Designing a minibinder against a Chlorobium ferredoxin

The target is a putative 4Fe-4S ferredoxin from Chlorobium.

Target sequence: MSSATTNTSNSTNTPRKRKRLLAPREEIPWFPTLDLLVCNGCADCIVYCKPGVFELDEKKGVKRPKVKITNPFKCLVLCTRCVPICTSGAIKLPNPKDFEHFVEEYEE

Starting binder sequence: GENLFEMIREEYRRMRRFFREQAEDDEFEEEQMMELFAAQGPDGYREYRRYRRDRRRMMRFLFRRVFRRRVRRIIRRALN

Co-folded model of the target and the binder:
């Protein structure tokens, strides 16, 4: 019975704000779209996006393949970081404000 | 005026600001990333840690590529 009071005070002195998803990832339609007319195949989005949303669209007889979206649900919810990396402007994402209701902020 | 040097300088400042912001941790993104890698199997945590360790080098590599490409486009517009 001697230690419970001291441990409680330590956890309340440094509150952390955390975020979590309120639905399974596969039910949240957050992923990029790619304009293939604009894409130049530079592949910088592939280098950046370590979740692996994008891949090269390798086709027989094509020397410079364009990019394709292979794994849309590997896109991190509310992430837009690939947009400014795509210098041709081929990548678009939804407005983050329309998806905030999938995300809950709470204190831990 | 809109001289070429000023256009390149402004692009450098914009790119530097963007890449500095990308170096900042986002806990929500990192938690999602960790869950994604964990779902890929027993090597997932190790792969996530490798990504964390190498992230700064990756961002410097991308900065050089993206900046070069944007500068090339700026020069092309100014000369045409």
């Amino acid at each position: 019975m001697s230690s419970a009071t001291t441990n409680t005070s330590n956890s309340t002195n440094t509150p952390r704000k955390r975020k979590r998803l309120l639905a399974p990832r596969e039910e949240i339609p957050w992923f990029p779209t790619l304009d293939l007319l604009v894409c130049n195949g530079c592949a910088d989005c592939i280098v950046y996006c370590k979740p692996g949303v994008f891949e090269l669209d390798e086709k027989k007889g094509v020397k410079r393949p364009k990019v394709k979206i292979t794994n849309p649900f590997k896109c991190l919810v509310l992430c837009t970081r690939c947009v400014p990396i795509c210098t041709s402007g081929a990548i678009k994402l939804p407005n983050p404000k329309d998806f905030e209701h999938f995300v809950e902020e709470y204190e831990e | 005026g809109e001289n070429l040097f000023e256009m390149i300088r402004e692009e450098y400042r914009r790119m530097r600001r963007f890449f500095r912001e990308q170096a900042e941790d986002d806990e929500f993104e990192e938690e999602q990333m960790m869950e994604l890698f964990a779902a890929q199997g027993p090597d997932g945590y190790r792969e996530y840690r490798r990504y964390r360790r190498d992230r700064r080098r990756m961002m410097r590599f991308l900065f050089r590529r993206v900046f070069r490409r944007r500068v090339r486009r700026i020069i092309r517009r100014a000369l045409n």

All structures and binding effects described here come from computed predictions rather than from measurements.

1. The first candidate makes the replacement L36→H in the binder's second helix, where leucine rests against the target's P51 and K74. The modelled interface improves, and this becomes the best design so far. Histidine keeps P51 but lets go of K74, while the binder's E27 stops packing on target R18 and its R73 loses a hydrogen bond to target T87. A flat ring may suit the proline surface, but these losses leave the gain unexplained.

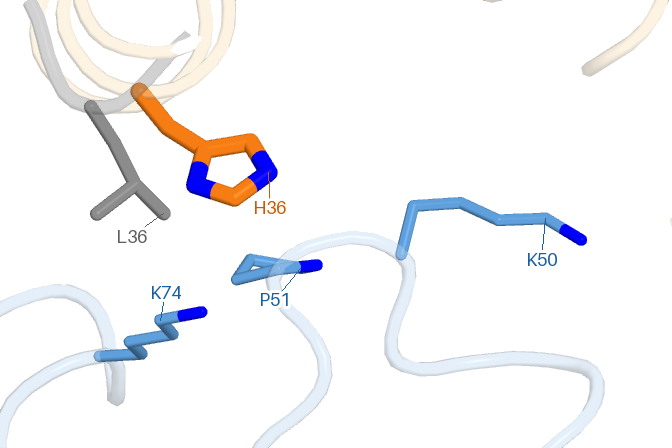
L36→H beside target K50, P51 and K74, with the old side chain in gray, the new one in orange and target residues in blue. Throughout, dashed lines are the polar contacts of just the one model drawn; the text goes by what most predictions agree on, which may be fewer bonds.

2. Next comes Q22→M in the first helix. The glutamine packs against target R81, and its backbone hydrogen-bonds to the same residue. This candidate is a better predicted binder, so M22 is carried forward alongside H36. Methionine preserves both interactions and also reaches target I85, probably because a flexible nonpolar chain suits that greasy surface better than an amide. The bond from binder R73 to the backbone of target T87 also returns.

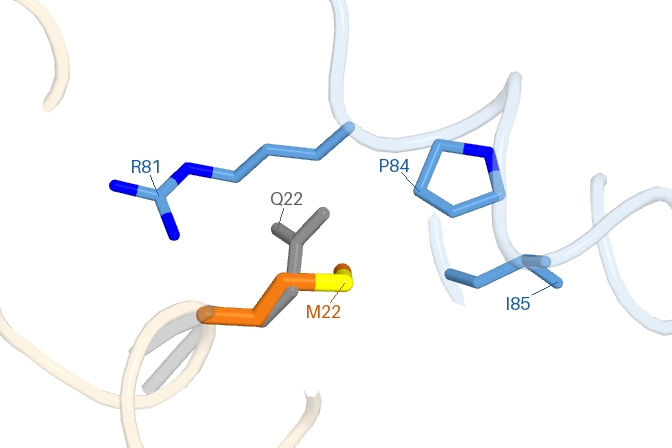
Q22→M with the target's R81, P84 and I85.

3. D26→N removes a negative charge from a binder loop that only grazes target R81. The modelled interface is essentially unchanged, and D26 stays. Asparagine makes the same glancing contact, which suggests that the charge contributes little here.

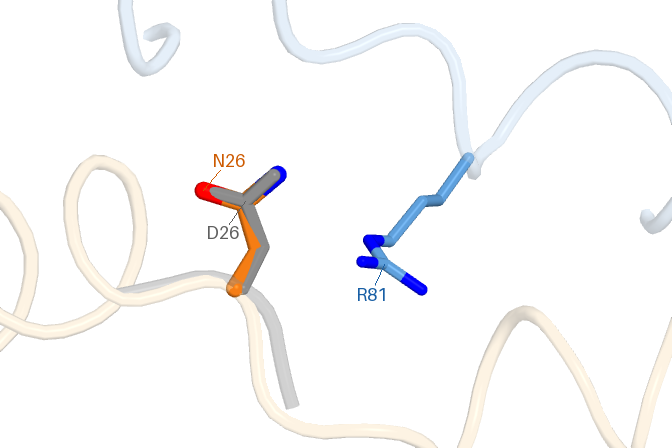
D26→N near the target's R81.

4. In the third helix, R55→K alters an arginine that sits close to another positive charge, target R81. Predicted binding holds level, and the replacement is not kept. Lysine has no lasting contact with the target, so ending the close approach of like charges brings no evident reward.

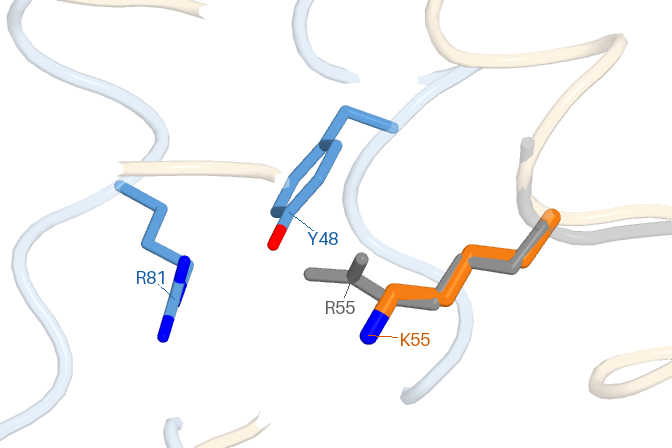
R55→K with the target's Y48 and R81.

5. E24→Q neutralizes a loop residue whose backbone hydrogen-bonds to target R81. The candidate is neither a better nor a poorer predicted binder, and E24 remains. Glutamine makes the same bond, as one might expect when the main chain does the work.

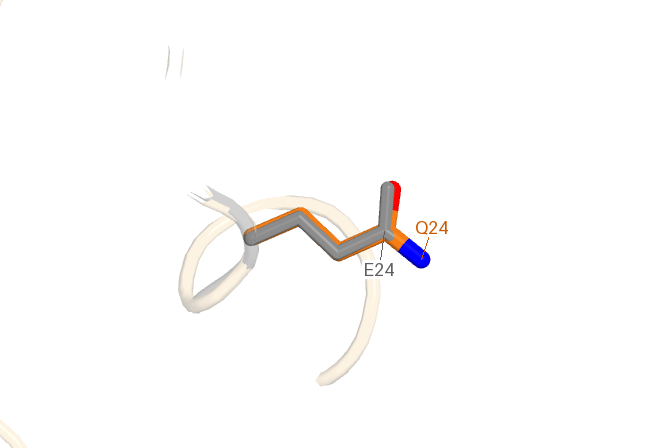
E24→Q, with no target residue near enough to be drawn.

6. E29→S shortens a second-helix glutamate that lies against target C79 and R81 and forms a salt bridge with R81. The modelled interface deteriorates, so E29 is retained. Serine finds no steady partner, and the binder settles into a different pose. The glutamate's reach and charge probably help hold the helix in place, though this replacement removes both at once.

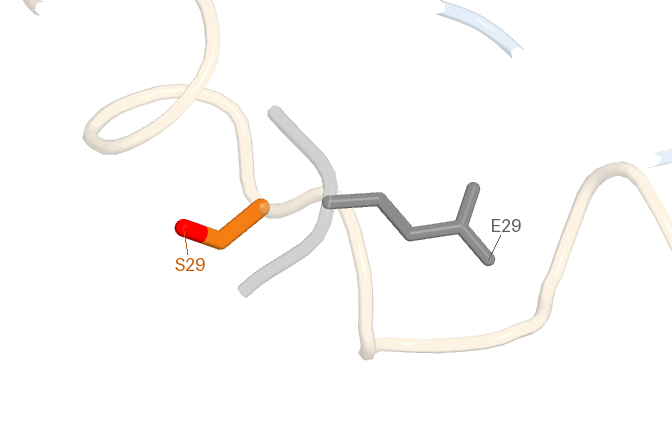
E29→S, with the old binder laid onto the new pose and no target residue near enough to be drawn.

7. Near the start of the second helix, E27→P replaces a glutamate that forms a salt bridge with target R16. The prediction hardly moves, and the best design so far stands. Proline has no stable target contact, so this bridge appears dispensable. Helices often tolerate proline in their first turn, which may explain why its rigid ring does no apparent harm.

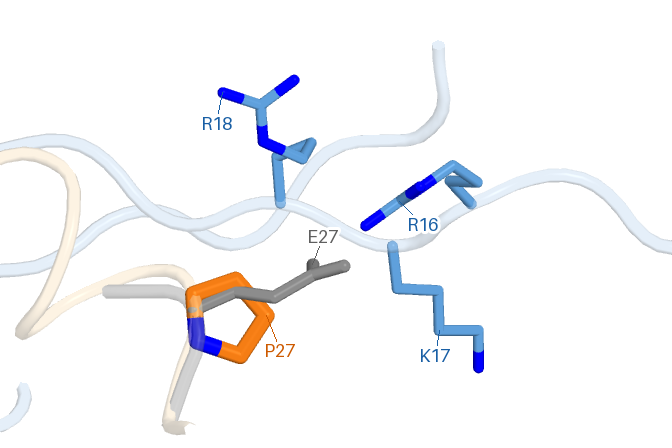
E27→P beside the target's R16, K17 and R18.

8. R73→D reverses the charge of a third-helix residue that hydrogen-bonds to the backbone of target T87. The result is a comparable predicted binder, and R73 is left in place. Aspartate loses the bond and gains nothing steady, implying that this contact at the edge of the interface carries little weight.

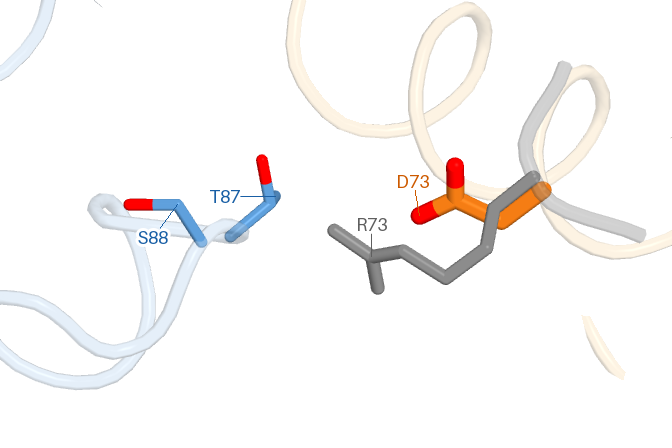
R73→D with the target's T87 and S88.

9. Q32→Y puts an aromatic ring in the second helix, where glutamine packs against target L76 and V77 and hydrogen-bonds to the V77 backbone. The candidate is a far poorer predicted binder and is dropped. It cannot be placed on the target with confidence, so its contacts are unknown. Plausibly, tyrosine is too bulky for this spot and cannot reproduce the amide's hydrogen bond.

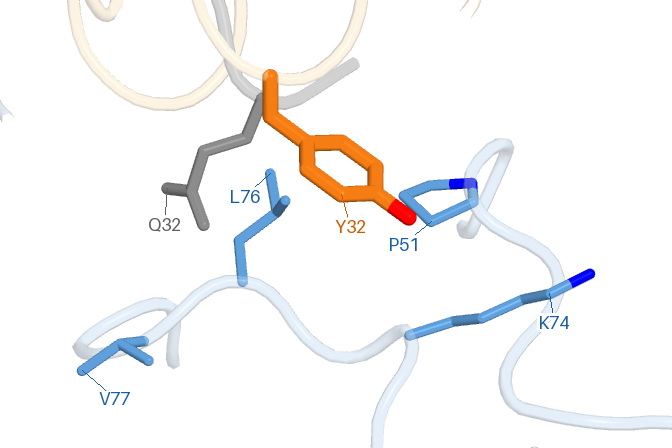
Q32→Y with the target's P51, K74, L76 and V77.

10. E31→D trims a second-helix glutamate that makes a salt bridge with target R18. The modelled interface stays much as it was, and the replacement is not adopted. Aspartate still pairs with R18, whose long, flexible side chain can presumably accommodate a shorter partner.

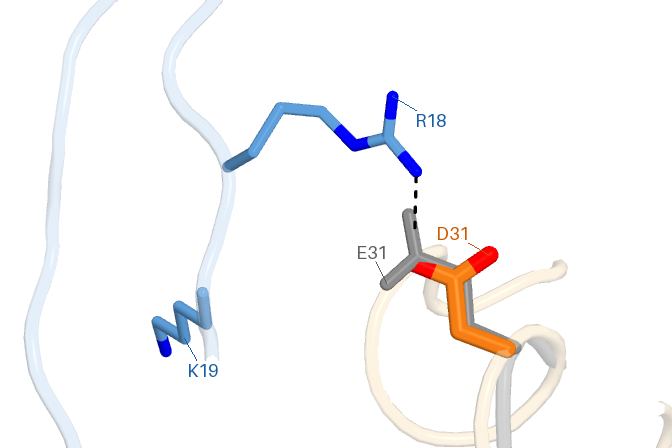
E31→D beside the target's R18 and K19.

11. M58→Q introduces an amide in the third helix, where methionine lies against target V47 and Y48. This makes a poorer predicted binder, so M58 stays. Glutamine hydrogen-bonds to the V47 backbone and packs on target K50, which binder M33 now touches too. The packing on V47 and Y48 is gone, however, and the new contacts apparently fail to make up for it.

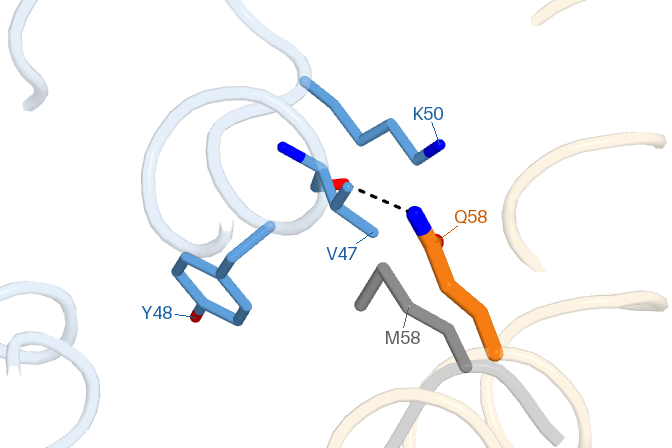
M58→Q with the target's V47, Y48 and K50.

12. A23→S adds a hydroxyl to a first-helix alanine that only brushes target R81. There is no appreciable change in the modelled interface, and A23 is kept. Serine makes equally faint contact, so the hydroxyl seems to find nothing useful to do.

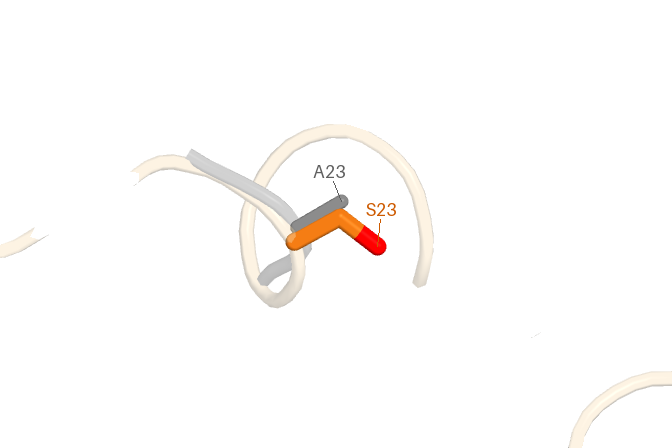
A23→S, with no target residue near enough to be drawn.

13. R55→Y revisits the binder arginine near target R81, this time with an uncharged ring. Predicted binding is about the same, and the best design so far keeps R55. Tyrosine merely skims target Y48. With arginine, lysine and tyrosine faring alike, this position seems to have little influence.

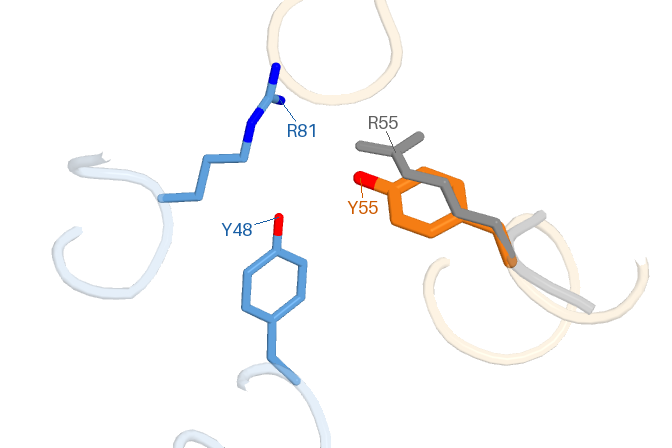
R55→Y with the target's Y48 and R81.

14. M58→Y swaps the methionine on target V47 and Y48 for a larger, stiffer side chain. The modelled interface deteriorates, and methionine is retained. Tyrosine packs on target K50 instead, as does binder M33. Farther along, binder V66 trades target T87 for D44, while binder R69 loses its hydrogen bond to T87 and nears the like-charged target R64. Glutamine and tyrosine both give up the packing on V47 and Y48, suggesting that methionine's fit there is what matters.

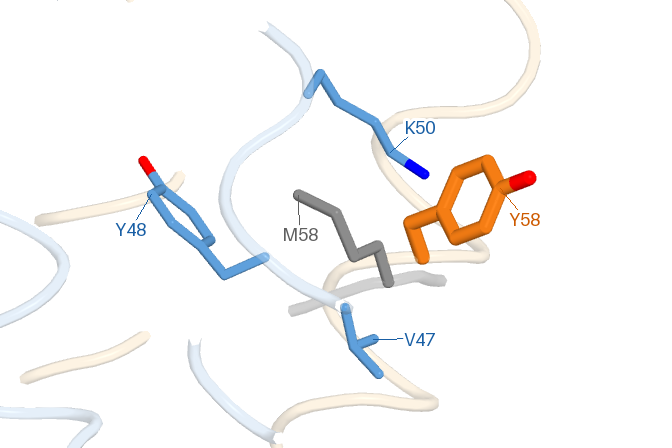
M58→Y with the target's V47, Y48 and K50.

15. E31→Y replaces the glutamate paired with target R18 by an uncharged aromatic residue. The candidate is on a par with the best design so far in predicted binding, and E31 remains. Tyrosine makes no sustained target contact. Since keeping the salt bridge with aspartate and losing it with tyrosine give similar results, the bridge looks optional.

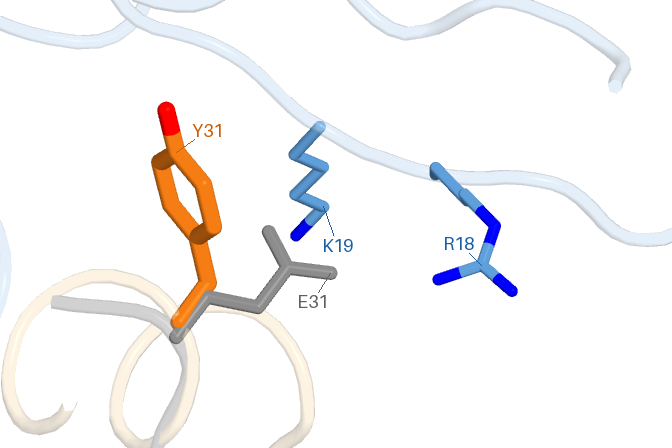
E31→Y beside the target's R18 and K19.

16. F37→L shrinks a second-helix phenylalanine that has only a light contact with target K50. The result is a poorer predicted binder, so F37 is preserved. Leucine has no steady hold on the target, and the binder's neighbouring H36 moves from target P51 to K74. The ring may help position this part of the helix, since its own slight contact hardly explains the decline.

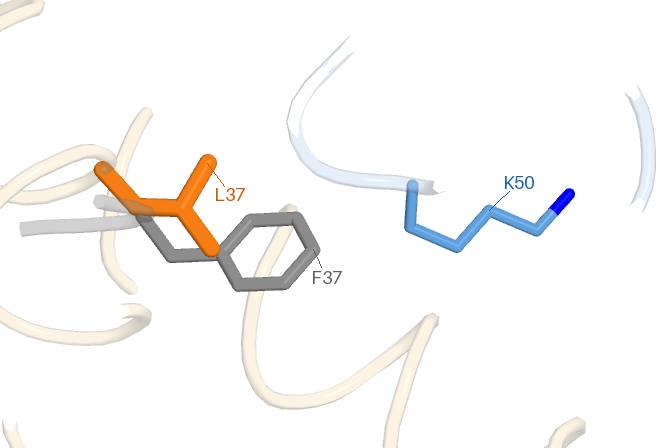
F37→L near the target's K50.

17. F18→M changes a first-helix phenylalanine that packs against target P84. The modelled interface improves, and M18 joins the best design so far. Methionine packs on the same proline, so the contacts alone do not account for the gain. A flexible chain may simply settle there more easily than a rigid ring.

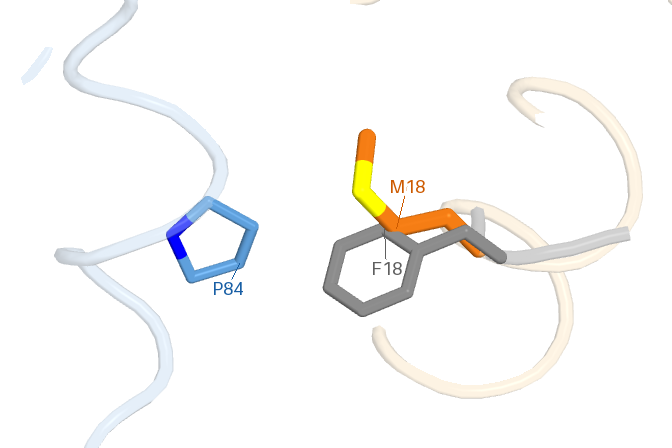
F18→M against the target's P84.

The best design overall combines L36→H, Q22→M and F18→M. It is a far better predicted binder than the starting design, and its interface is modelled with confidence.

Final binder sequence: GENLFEMIREEYRRMRRMFREMAEDDEFEEEQMMEHFAAQGPDGYREYRRYRRDRRRMMRFLFRRVFRRRVRRIIRRALN

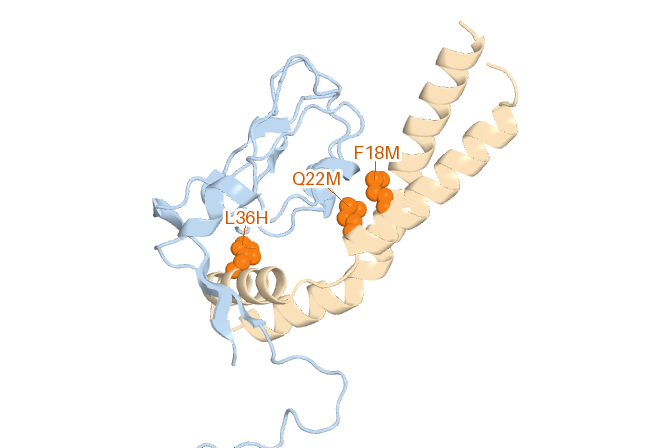
The final complex, with the target in pale blue, the binder in pale orange and the side chains that differ from the start as orange spheres.

For this target, the predictions favor flexible nonpolar side chains at three binder positions: M18 on target P84, M22 across target R81, P84 and I85, and M58 on target V47 and Y48. In the second helix, they favor a long acidic residue at 29 to pair with target R81, and glutamine at 32 to pack on target L76 and V77 while bonding to the V77 backbone. Histidine is preferred to leucine at 36, against target P51, and phenylalanine to leucine at 37.

Other contacts fill out the modelled interface, although no replacement tests them. Binder F28 lies on target K19, R20, L21 and V103, and binder M33 on target P51 and L76. In the third helix, M59, F61, L62 and V66 add nonpolar packing, while R65 and R69 form salt bridges with target D44.

The predictions are largely indifferent to the replacements tried at binder positions 23, 24, 26, 27, 31, 55 and 73, even where a salt bridge or hydrogen bond disappears. They argue against serine at 29, glutamine or tyrosine at 58, leucine at 37 and, most strongly, tyrosine at 32.